The binder covered a largely helical surface of the bacterial toxin Doc, where hydrophobic side chains lay among charged ones, and reached onto the neighbouring strands and C-terminal tail.

Target sequence: MRCVAWRSEWRKRAALDLPQRLRVVHKLQLDELGGQEGVRDEGLLDSALQRPRNQWAYAQADPAMMAAVYAHGIAKNHPFIDGNKRTAGVVCDTFLALNGFLVEASNNEWYEAVLGLAAGEVSDQQFAQWLRDHLVESAR

Starting nanobody (VHH) sequence: QVQLQESGGGLVQAGGSLRLSCAASGSISIFQRMTWYRQAPGKQREWVATMDFFEYIAYASSVEGRFTLSRDNAKNTVYLQMNSLKPEDTAVYYCNLSYFFDSYWGQGTQVTVSS

This is the structural model for those sequences.
Amino acid sequence: MRCVAWRSEWRKRAALDLPQRLRVVHKLQLDELGGQEGVRDEGLLDSALQRPRNQWAYAQADPAMMAAVYAHGIAKNHPFIDGNKRTAGVVCDTFLALNGFLVEASNNEWYEAVLGLAAGEVSDQQFAQWLRDHLVESAR
Amino acid sequence: QVQLQESGGGLVQAGGSLRLSCAASGSISIFQRMTWYRQAPGKQREWVATMDFFEYIAYASSVEGRFTLSRDNAKNTVYLQMNSLKPEDTAVYYCNLSYFFDSYWGQGTQVTVSS
């Protein structure tokens, strides 16, 4: 269990690495699967990536809650030209991996969770709980 | 569409090793998740191990320390190295590669571990 050491160090590492990793995966997936890669609105992207950091500073949110807020900002506000729902899943997964967790869930479970989040039918708190129920610890 | 073919299964004595391969008909570099499952006769399918796009890896507790997941993007192949095999590892092993909303499954490869 890695809960104590992660509270200060992972917060800093996750914040520095996440934007770059997200853009890499987004570009590769759009290049391969079709659609227009790229950022539609840099301000919306910056906002989506800053919101969880602010919430962490105030609420001492756990990694699942932070991942949910990251995903929500992308799924709801569409900072990318295409692929915002898939990229919301990517940001969630990437943030959790940087914090020592992977999400074990089927593709249909992922689709339903992200679609519900994007449609406003699933709250950030409900999405975070779904993540907690599916987390496994990374061996790295 | 990407097609997957598992190979490397077979009959092995307890304590032995096998290396499973999951060969894809196209690029695997885009997949967010590369997962092995297994299913023994009369049992539900069981998660074995998952690798994400950046090669962070998680294992089921029953195989951790004995199995190693890896990939070779140049060969479009995902591997499962299985060491210290036990009779309870006997199952059909399935490869699943996905980018969240779509995924591809192989046909499975039989692993049988005799005592």
């Amino acid at each position: 269990m890695r809960c104590v050491a992660w509270r200060s160090e992972w917060r800093k590492r996750a914040a520095l690495d996440l934007p770059q990793r997200l853009r890499v995966v987004h570009k590769l997936q759009l290049d391969e699967l079709g659609g227009q890669e790229g950022v539609r609105d840099e301000g919306l992207l910056d906002s989506a990536l800053q919101r969880p950091r602010n919430q962490w500073a105030y609420a001492q949110a756990d990694p699942a809650m932070m991942a949910a807020v990251y995903a929500h900002g992308i799924a709801k506000n569409h900072p990318f030209i295409d692929g915002n729902k898939r990229t919301a899943g990517v940001v969630c997964d990437t943030f959790l991996a940087l914090n020592g967790f992977l999400v074990e869930a089927s593709n249909n479970e992922w689709y339903e969770a992200v679609l519900g989040l994007a449609a406003g039918e699933v709250s950030d708190q409900q999405f975070a709980q779904w993540l907690r129920d599916h987390l496994v610890e990374s061996a790295r | 569409q990407v097609q997957l073919q598992e190979s490397g299964g077979g009959l092995v004595q307890a304590g032995g090793s096998l290396r499973l391969s999951c060969a894809a008909s196209g690029s695997i570099s885009i997949f967010q998740r590369m997962t092995w499952y297994r299913q023994a006769p009369g049992k539900q399918r069981e998660w074995v191990a998952t690798m994400d796009f950046f090669e962070y890896i998680a294992y089921a507790s029953s195989v951790e320390g004995r199995f190693t997941l890896s990939r070779d993007n140049a060969k479009n192949t995902v591997y499962l190295q299985m060491n210290s095999l036990k009779p309870e590892d006997t199952a059909v092993y399935y490869c699943n590669l996905s980018y969240f909303f779509d995924s591809y499954w192989g046909q499975g490869t039989q692993v049988t571990v005799s005592s």

All structures and binding outcomes were computed, not measured. Numbering runs sequentially along each chain rather than by an antibody scheme. Each mutant was made from, and compared with, the best design so far, called the parent.

The first mutant was p.Arg33Met/p.Phe54Arg/p.Ala58Gln. In the binder's CDR1, Arg33 had formed a salt bridge with Doc's Asp93 and a hydrogen bond to its Val103 backbone. In CDR2, Phe54 had rested against Doc's Arg21, Val25 and Thr94, and Ala58 against its Leu102 and Val136. Following these substitutions, the complex was predicted to be far less stable. No reliable pose emerged; the lost salt bridge and altered packing could each have contributed.

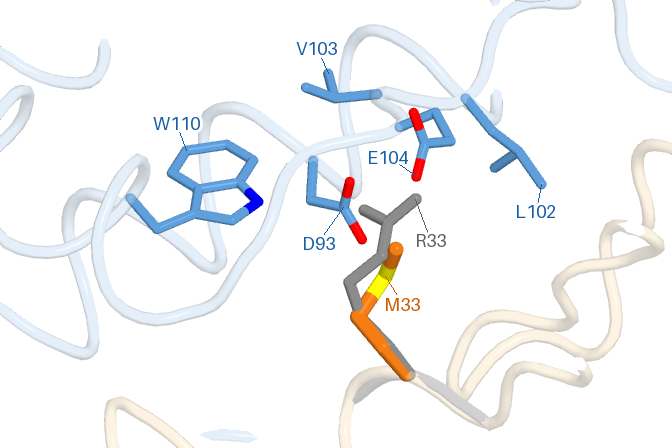
The p.Arg33Met substitution near Doc's Asp93 and Val103, with the old side chain gray, the new one orange and target residues blue. Dashes in these pictures mark polar contacts in a single prediction; the text goes by what most predictions agree on, which may be fewer bonds.

In CDR3, p.Ser98Pro/p.Phe100Leu/p.Ser103Asp replaced two serines hydrogen-bonded to Doc's Asn107 and a ring lying on its Gly89, Val90, Asp93 and Trp110. So altered, the nanobody was expected to bind much less readily. It could not be placed with confidence. Proline may have distorted the loop, but its effect was not isolated.

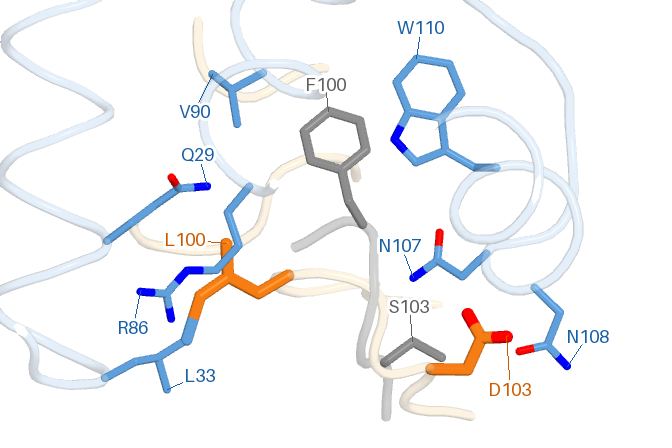
The p.Phe100Leu/p.Ser103Asp substitutions with Doc's Val90, Asn107 and Trp110.

The substitution p.Ile57Phe changed a CDR2 residue whose backbone had hydrogen-bonded to Doc's Ser138 and Ala139. Adding it made predicted binding little different, and the parent was kept. The Ala139 bond survived, plausibly because backbone contacts depend little on the side chain.

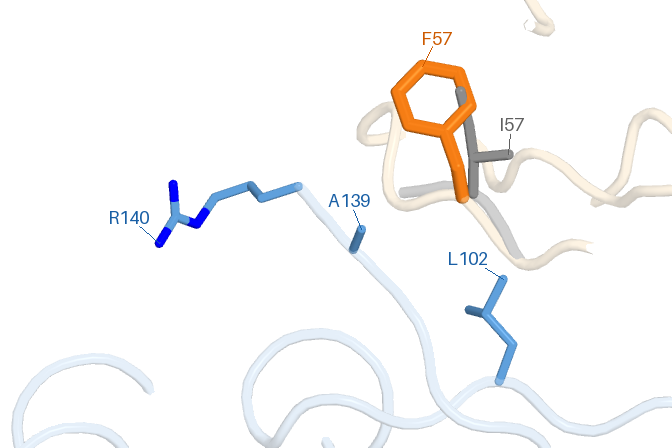
The p.Ile57Phe substitution beside Doc's Leu102, Ala139 and Arg140.

Next, p.Arg33Asn/p.Ile57Leu/p.Asn96Ile replaced the arginine paired with Doc's Asp93, the same CDR2 isoleucine, and a CDR3 residue that had grazed Doc's Asn107. In the model, this rendered the binder about as sticky as before, and it was not retained. The pose changed: Asn33 hydrogen-bonded to Doc's Asp93 and Thr94, while Leu57 and Ile96 made no lasting contact. The new bonds may have offset the missing salt bridge.

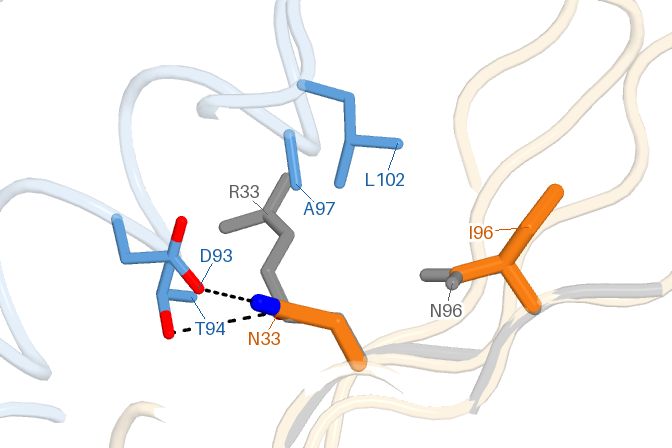
The p.Arg33Asn/p.Asn96Ile substitutions with Doc's Asp93, Thr94 and Ala97, the parent overlaid on the new pose.

With p.Ala58Leu, the small CDR2 side chain beside Doc's Leu102 and Val136 grew larger. The modelled complex was more stable, and this mutant became the parent. Leu58 reached Doc's Ala97, Gly100, Leu102 and Ser138, probably filling a mostly nonpolar space that alanine had left open.

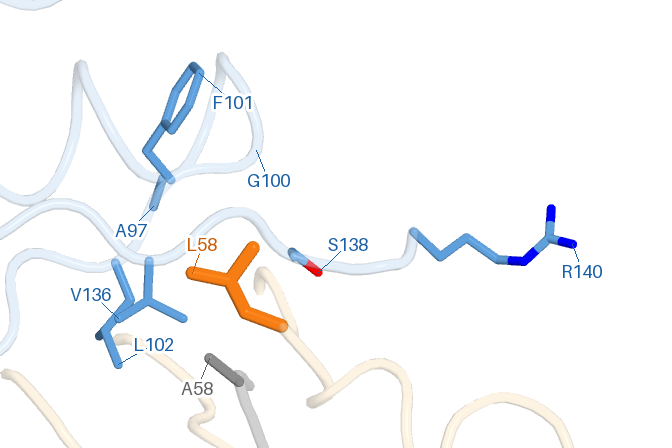
The p.Ala58Leu substitution among Doc's Ala97, Gly100, Leu102 and Ser138.

The mutant p.Phe54Glu/p.Tyr56Glu/p.Phe101Trp changed three aromatics. Phe54 and Tyr56 had together covered Doc's Arg21, Val25, Thr94 and Leu98, while CDR3's Phe101 had nestled among Doc's Lys85, Arg86, Trp110, Tyr111 and Val114. The nanobody was now predicted to bind less readily. Yet Glu54 and Glu56 formed salt bridges with Doc's Arg21 and Arg13, respectively, and Trp101 kept the old ring's neighbours. Charge pairs may have been poor compensation for aromatic packing, though the bulkier tryptophan could also have mattered.

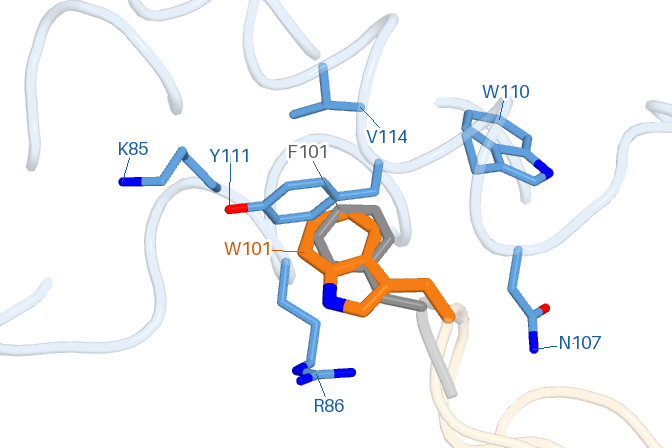
The p.Phe101Trp substitution with Doc's Lys85, Arg86, Trp110 and Tyr111.

Then p.Leu58Arg replaced the leucine lying against Doc's Ala97, Gly100, Leu102 and Ser138. Adding it was expected to make binding far weaker. No dependable arrangement was found, suggesting that this patch accepted nonpolar bulk but not a long, charged side chain.

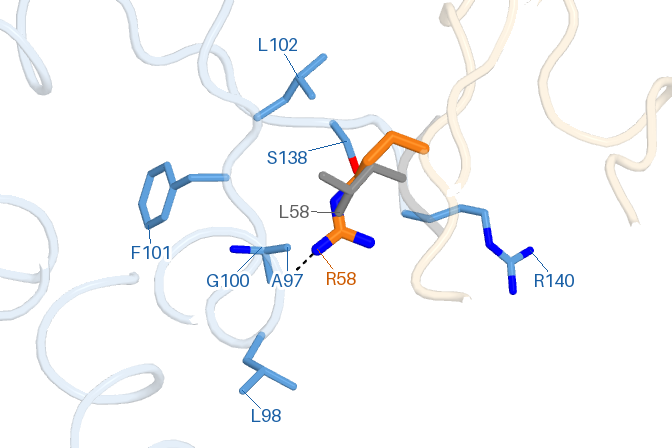
The p.Leu58Arg substitution near Doc's Ala97, Leu102 and Arg140.

On its own, p.Phe54Arg removed the ring touching Doc's Arg21, Val25 and Thr94. It rendered the modelled binder far less sticky, with no convincing pose. Arginine probably sacrificed packing while bringing positive charge close to Doc's Arg21. This substitution might therefore have sufficed to explain the first mutant's result.

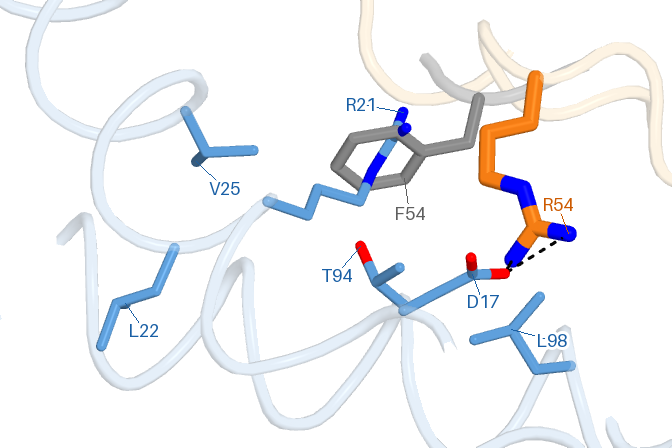
The p.Phe54Arg substitution near Doc's Arg21, Val25 and Thr94.

The substitution p.Phe101Tyr added a hydroxyl to the CDR3 ring seated among Doc's Lys85, Arg86, Trp110, Tyr111 and Val114. Following it, the computed complex was less stable. Tyrosine lost touch with Lys85 and Val114, perhaps because accommodating its polar tip shifted the ring.

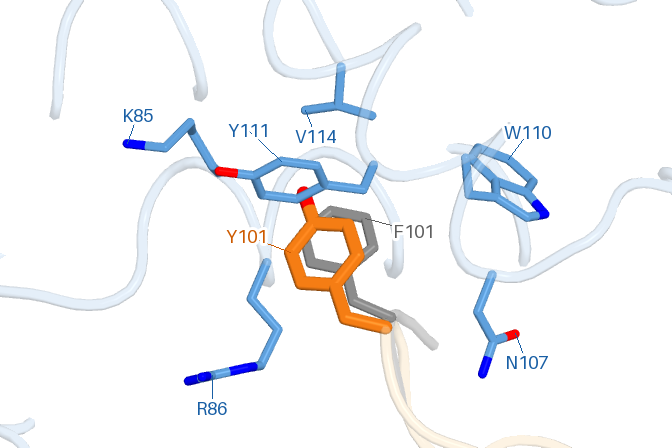
The p.Phe101Tyr substitution with Doc's Lys85, Trp110, Tyr111 and Val114.

In CDR1, p.Gln32His replaced a glutamine that had touched Doc's Val90 and hydrogen-bonded to its Asp93 and Thr94. This mutant was predicted to bind less readily. Histidine held no steady contact, likely because its ring could not reproduce the reach and geometry of the flexible amide.

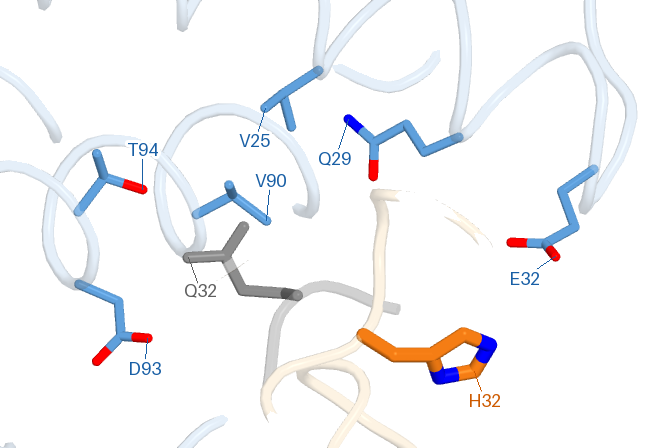
The p.Gln32His substitution near Doc's Val90, Asp93 and Thr94.

In CDR2, p.Asp52Tyr changed a residue that had only brushed Doc's Thr94 and Ala97. Adding it made predicted binding tighter, and it was carried forward. Tyr52 settled against Ala97. The gain may have come both from new packing and from removing a negative charge that, in the starting design, had sat near Doc's Asp93.

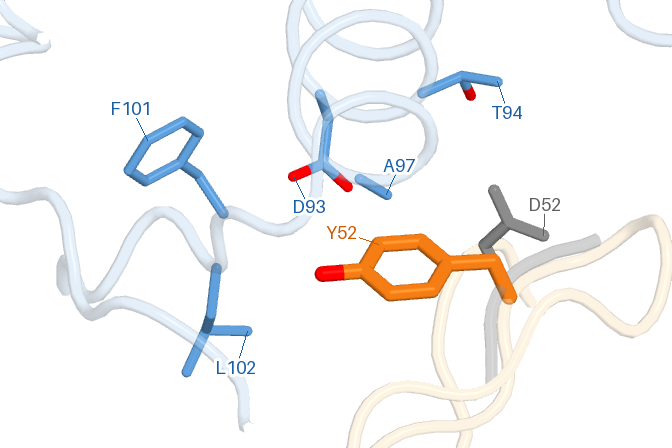
The p.Asp52Tyr substitution beside Doc's Asp93, Thr94 and Ala97.

The mutant p.Tyr99Asp/p.Phe100Met/p.Ser103Tyr reworked CDR3. Tyr99 had leaned on Doc's Leu33, Phe100 had covered its Arg86, Gly89, Val90, Asp93 and Trp110, and Ser103 had hydrogen-bonded to its Asn107. Together the substitutions rendered the binder stickier in the prediction, making this the new parent. Asp99 kept the Leu33 contact and formed a salt bridge with Arg86, Met100 covered the same surface as the ring, and Tyr103 lay against Asn107. Adding a charge pair while preserving packing was a plausible explanation, although no single substitution could be credited.

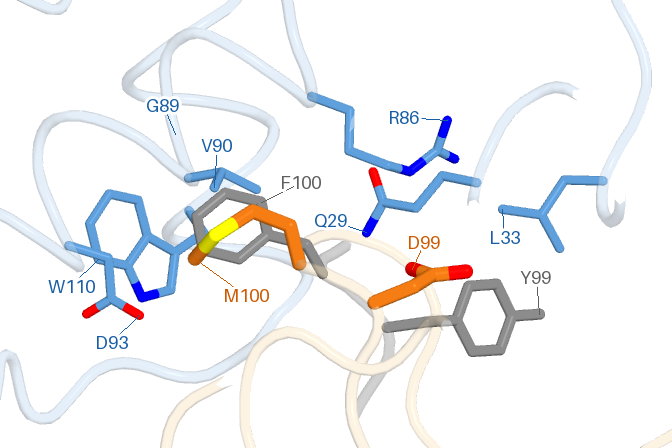
The p.Tyr99Asp/p.Phe100Met substitutions with Doc's Leu33, Arg86, Val90 and Trp110.

Next came p.Phe53Tyr/p.Phe101Tyr/p.Tyr103Arg. CDR2's Phe53 had contacted Doc's Val24, Val25 and Leu28, Phe101 had occupied the site by Doc's Trp110 and Val114, and Tyr103 had rested on its Asn107. Afterwards the complex was predicted to be less stable. Tyr53 retained only Val25 and Tyr101 again lost Val114, although Arg103 hydrogen-bonded to Doc's Ala105 backbone and Asn107. New polar bonds apparently did not repay the lost hydrophobic contact.

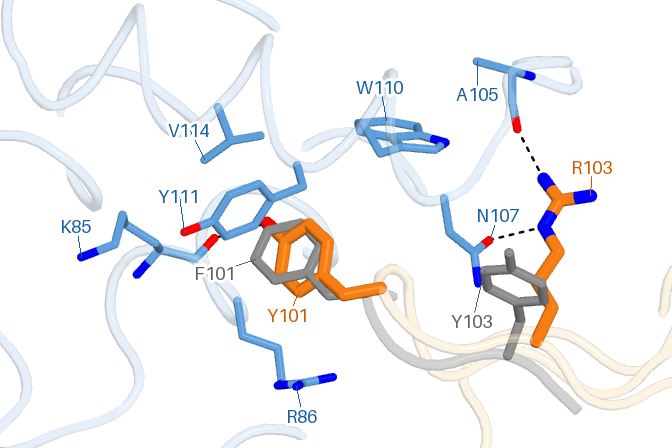
The p.Phe101Tyr/p.Tyr103Arg substitutions with Doc's Lys85, Ala105, Asn107 and Val114.

The substitution p.Gln32His recurred in this parent, whose glutamine still bonded to Doc's Asp93 and Thr94. The nanobody was expected to bind less readily. Histidine again found no stable partner, and the binder's Ile30 lost contact with Doc's Gln29 and Leu33, suggesting that glutamine also helped position CDR1.

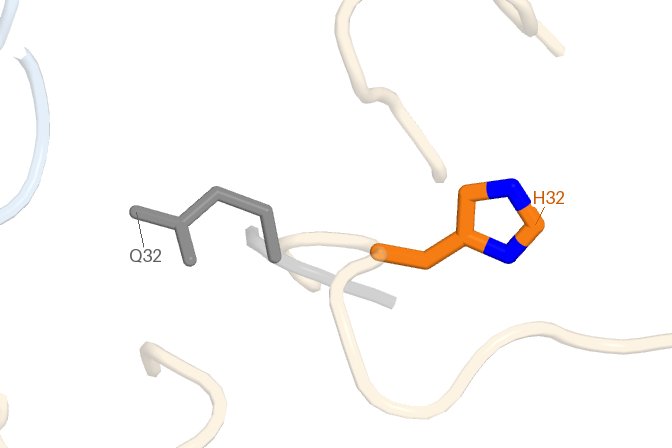
The p.Gln32His substitution, with the parent overlaid on the mutant's pose and no Doc residue near enough to draw.

Nearby, p.Ile30Thr altered the side chain spanning Doc's Leu28, Gln29, Glu32 and Leu33. Adding it made computed binding weaker. Threonine touched only Leu28, presumably being too short and polar to cover that stretch of helix.

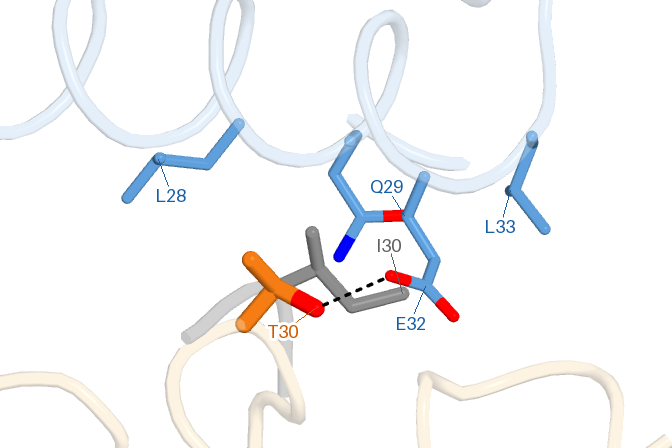
The p.Ile30Thr substitution beside Doc's Leu28, Gln29, Glu32 and Leu33.

The mutant p.Ser29Arg/p.Arg33Met/p.Phe101Met replaced a CDR1 serine that had skimmed Doc's Leu28, the arginine paired with its Asp93, and the ring beside its Trp110 and Tyr111. The combination was predicted to render the binder far less sticky. With no trustworthy pose, contacts could not explain the result, though losing both a salt bridge and an aromatic anchor was a likely cause.

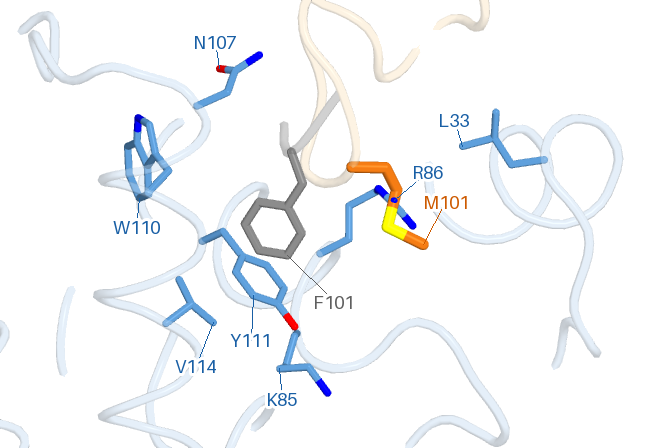
The p.Phe101Met substitution overlaid on the parent's pose, with Doc's Arg86, Trp110, Tyr111 and Val114.

The best design carried p.Asp52Tyr/p.Ala58Leu/p.Tyr99Asp/p.Phe100Met/p.Ser103Tyr. Its interface was confidently modelled, and its predicted binding was far better than that of the starting nanobody.

Final sequence: QVQLQESGGGLVQAGGSLRLSCAASGSISIFQRMTWYRQAPGKQREWVATMYFFEYILYASSVEGRFTLSRDNAKNTVYLQMNSLKPEDTAVYYCNLSDMFDYYWGQGTQVTVSS

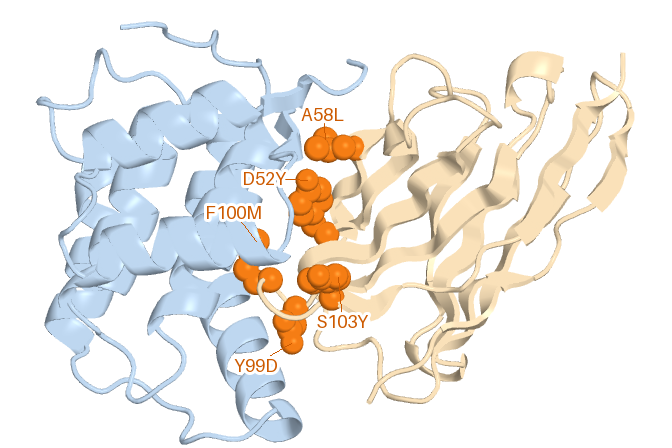
The final complex, with Doc pale blue, the nanobody pale orange and side chains that differ from the start as orange spheres.

Overall, the predictions favored hydrophobic coverage around a polar centre at Doc's Asp93 and Thr94. The binder met that centre with Gln32 and Arg33, although asparagine at 33 was tolerated in a combination with a different pose. Nearby, tyrosine suited binder position 52 better than aspartate. The binder's Ile30, Phe53 and Phe54 covered Doc's helical surface from Arg21 to Leu33, Leu58 filled the patch by Doc's Ala97 and Leu102, and the binder's Phe101 fitted beside Doc's Trp110 and Val114. In CDR3, Asp99, Met100 and Tyr103 were favored as a set, placing an acid opposite Doc's Arg86 while maintaining packing.

The predictions argued most strongly against arginine at binder positions 54 and 58, and also against histidine at 32, threonine at 30 and tyrosine at 101. They favored new charge pairs where nonpolar contact was preserved, rather than traded away.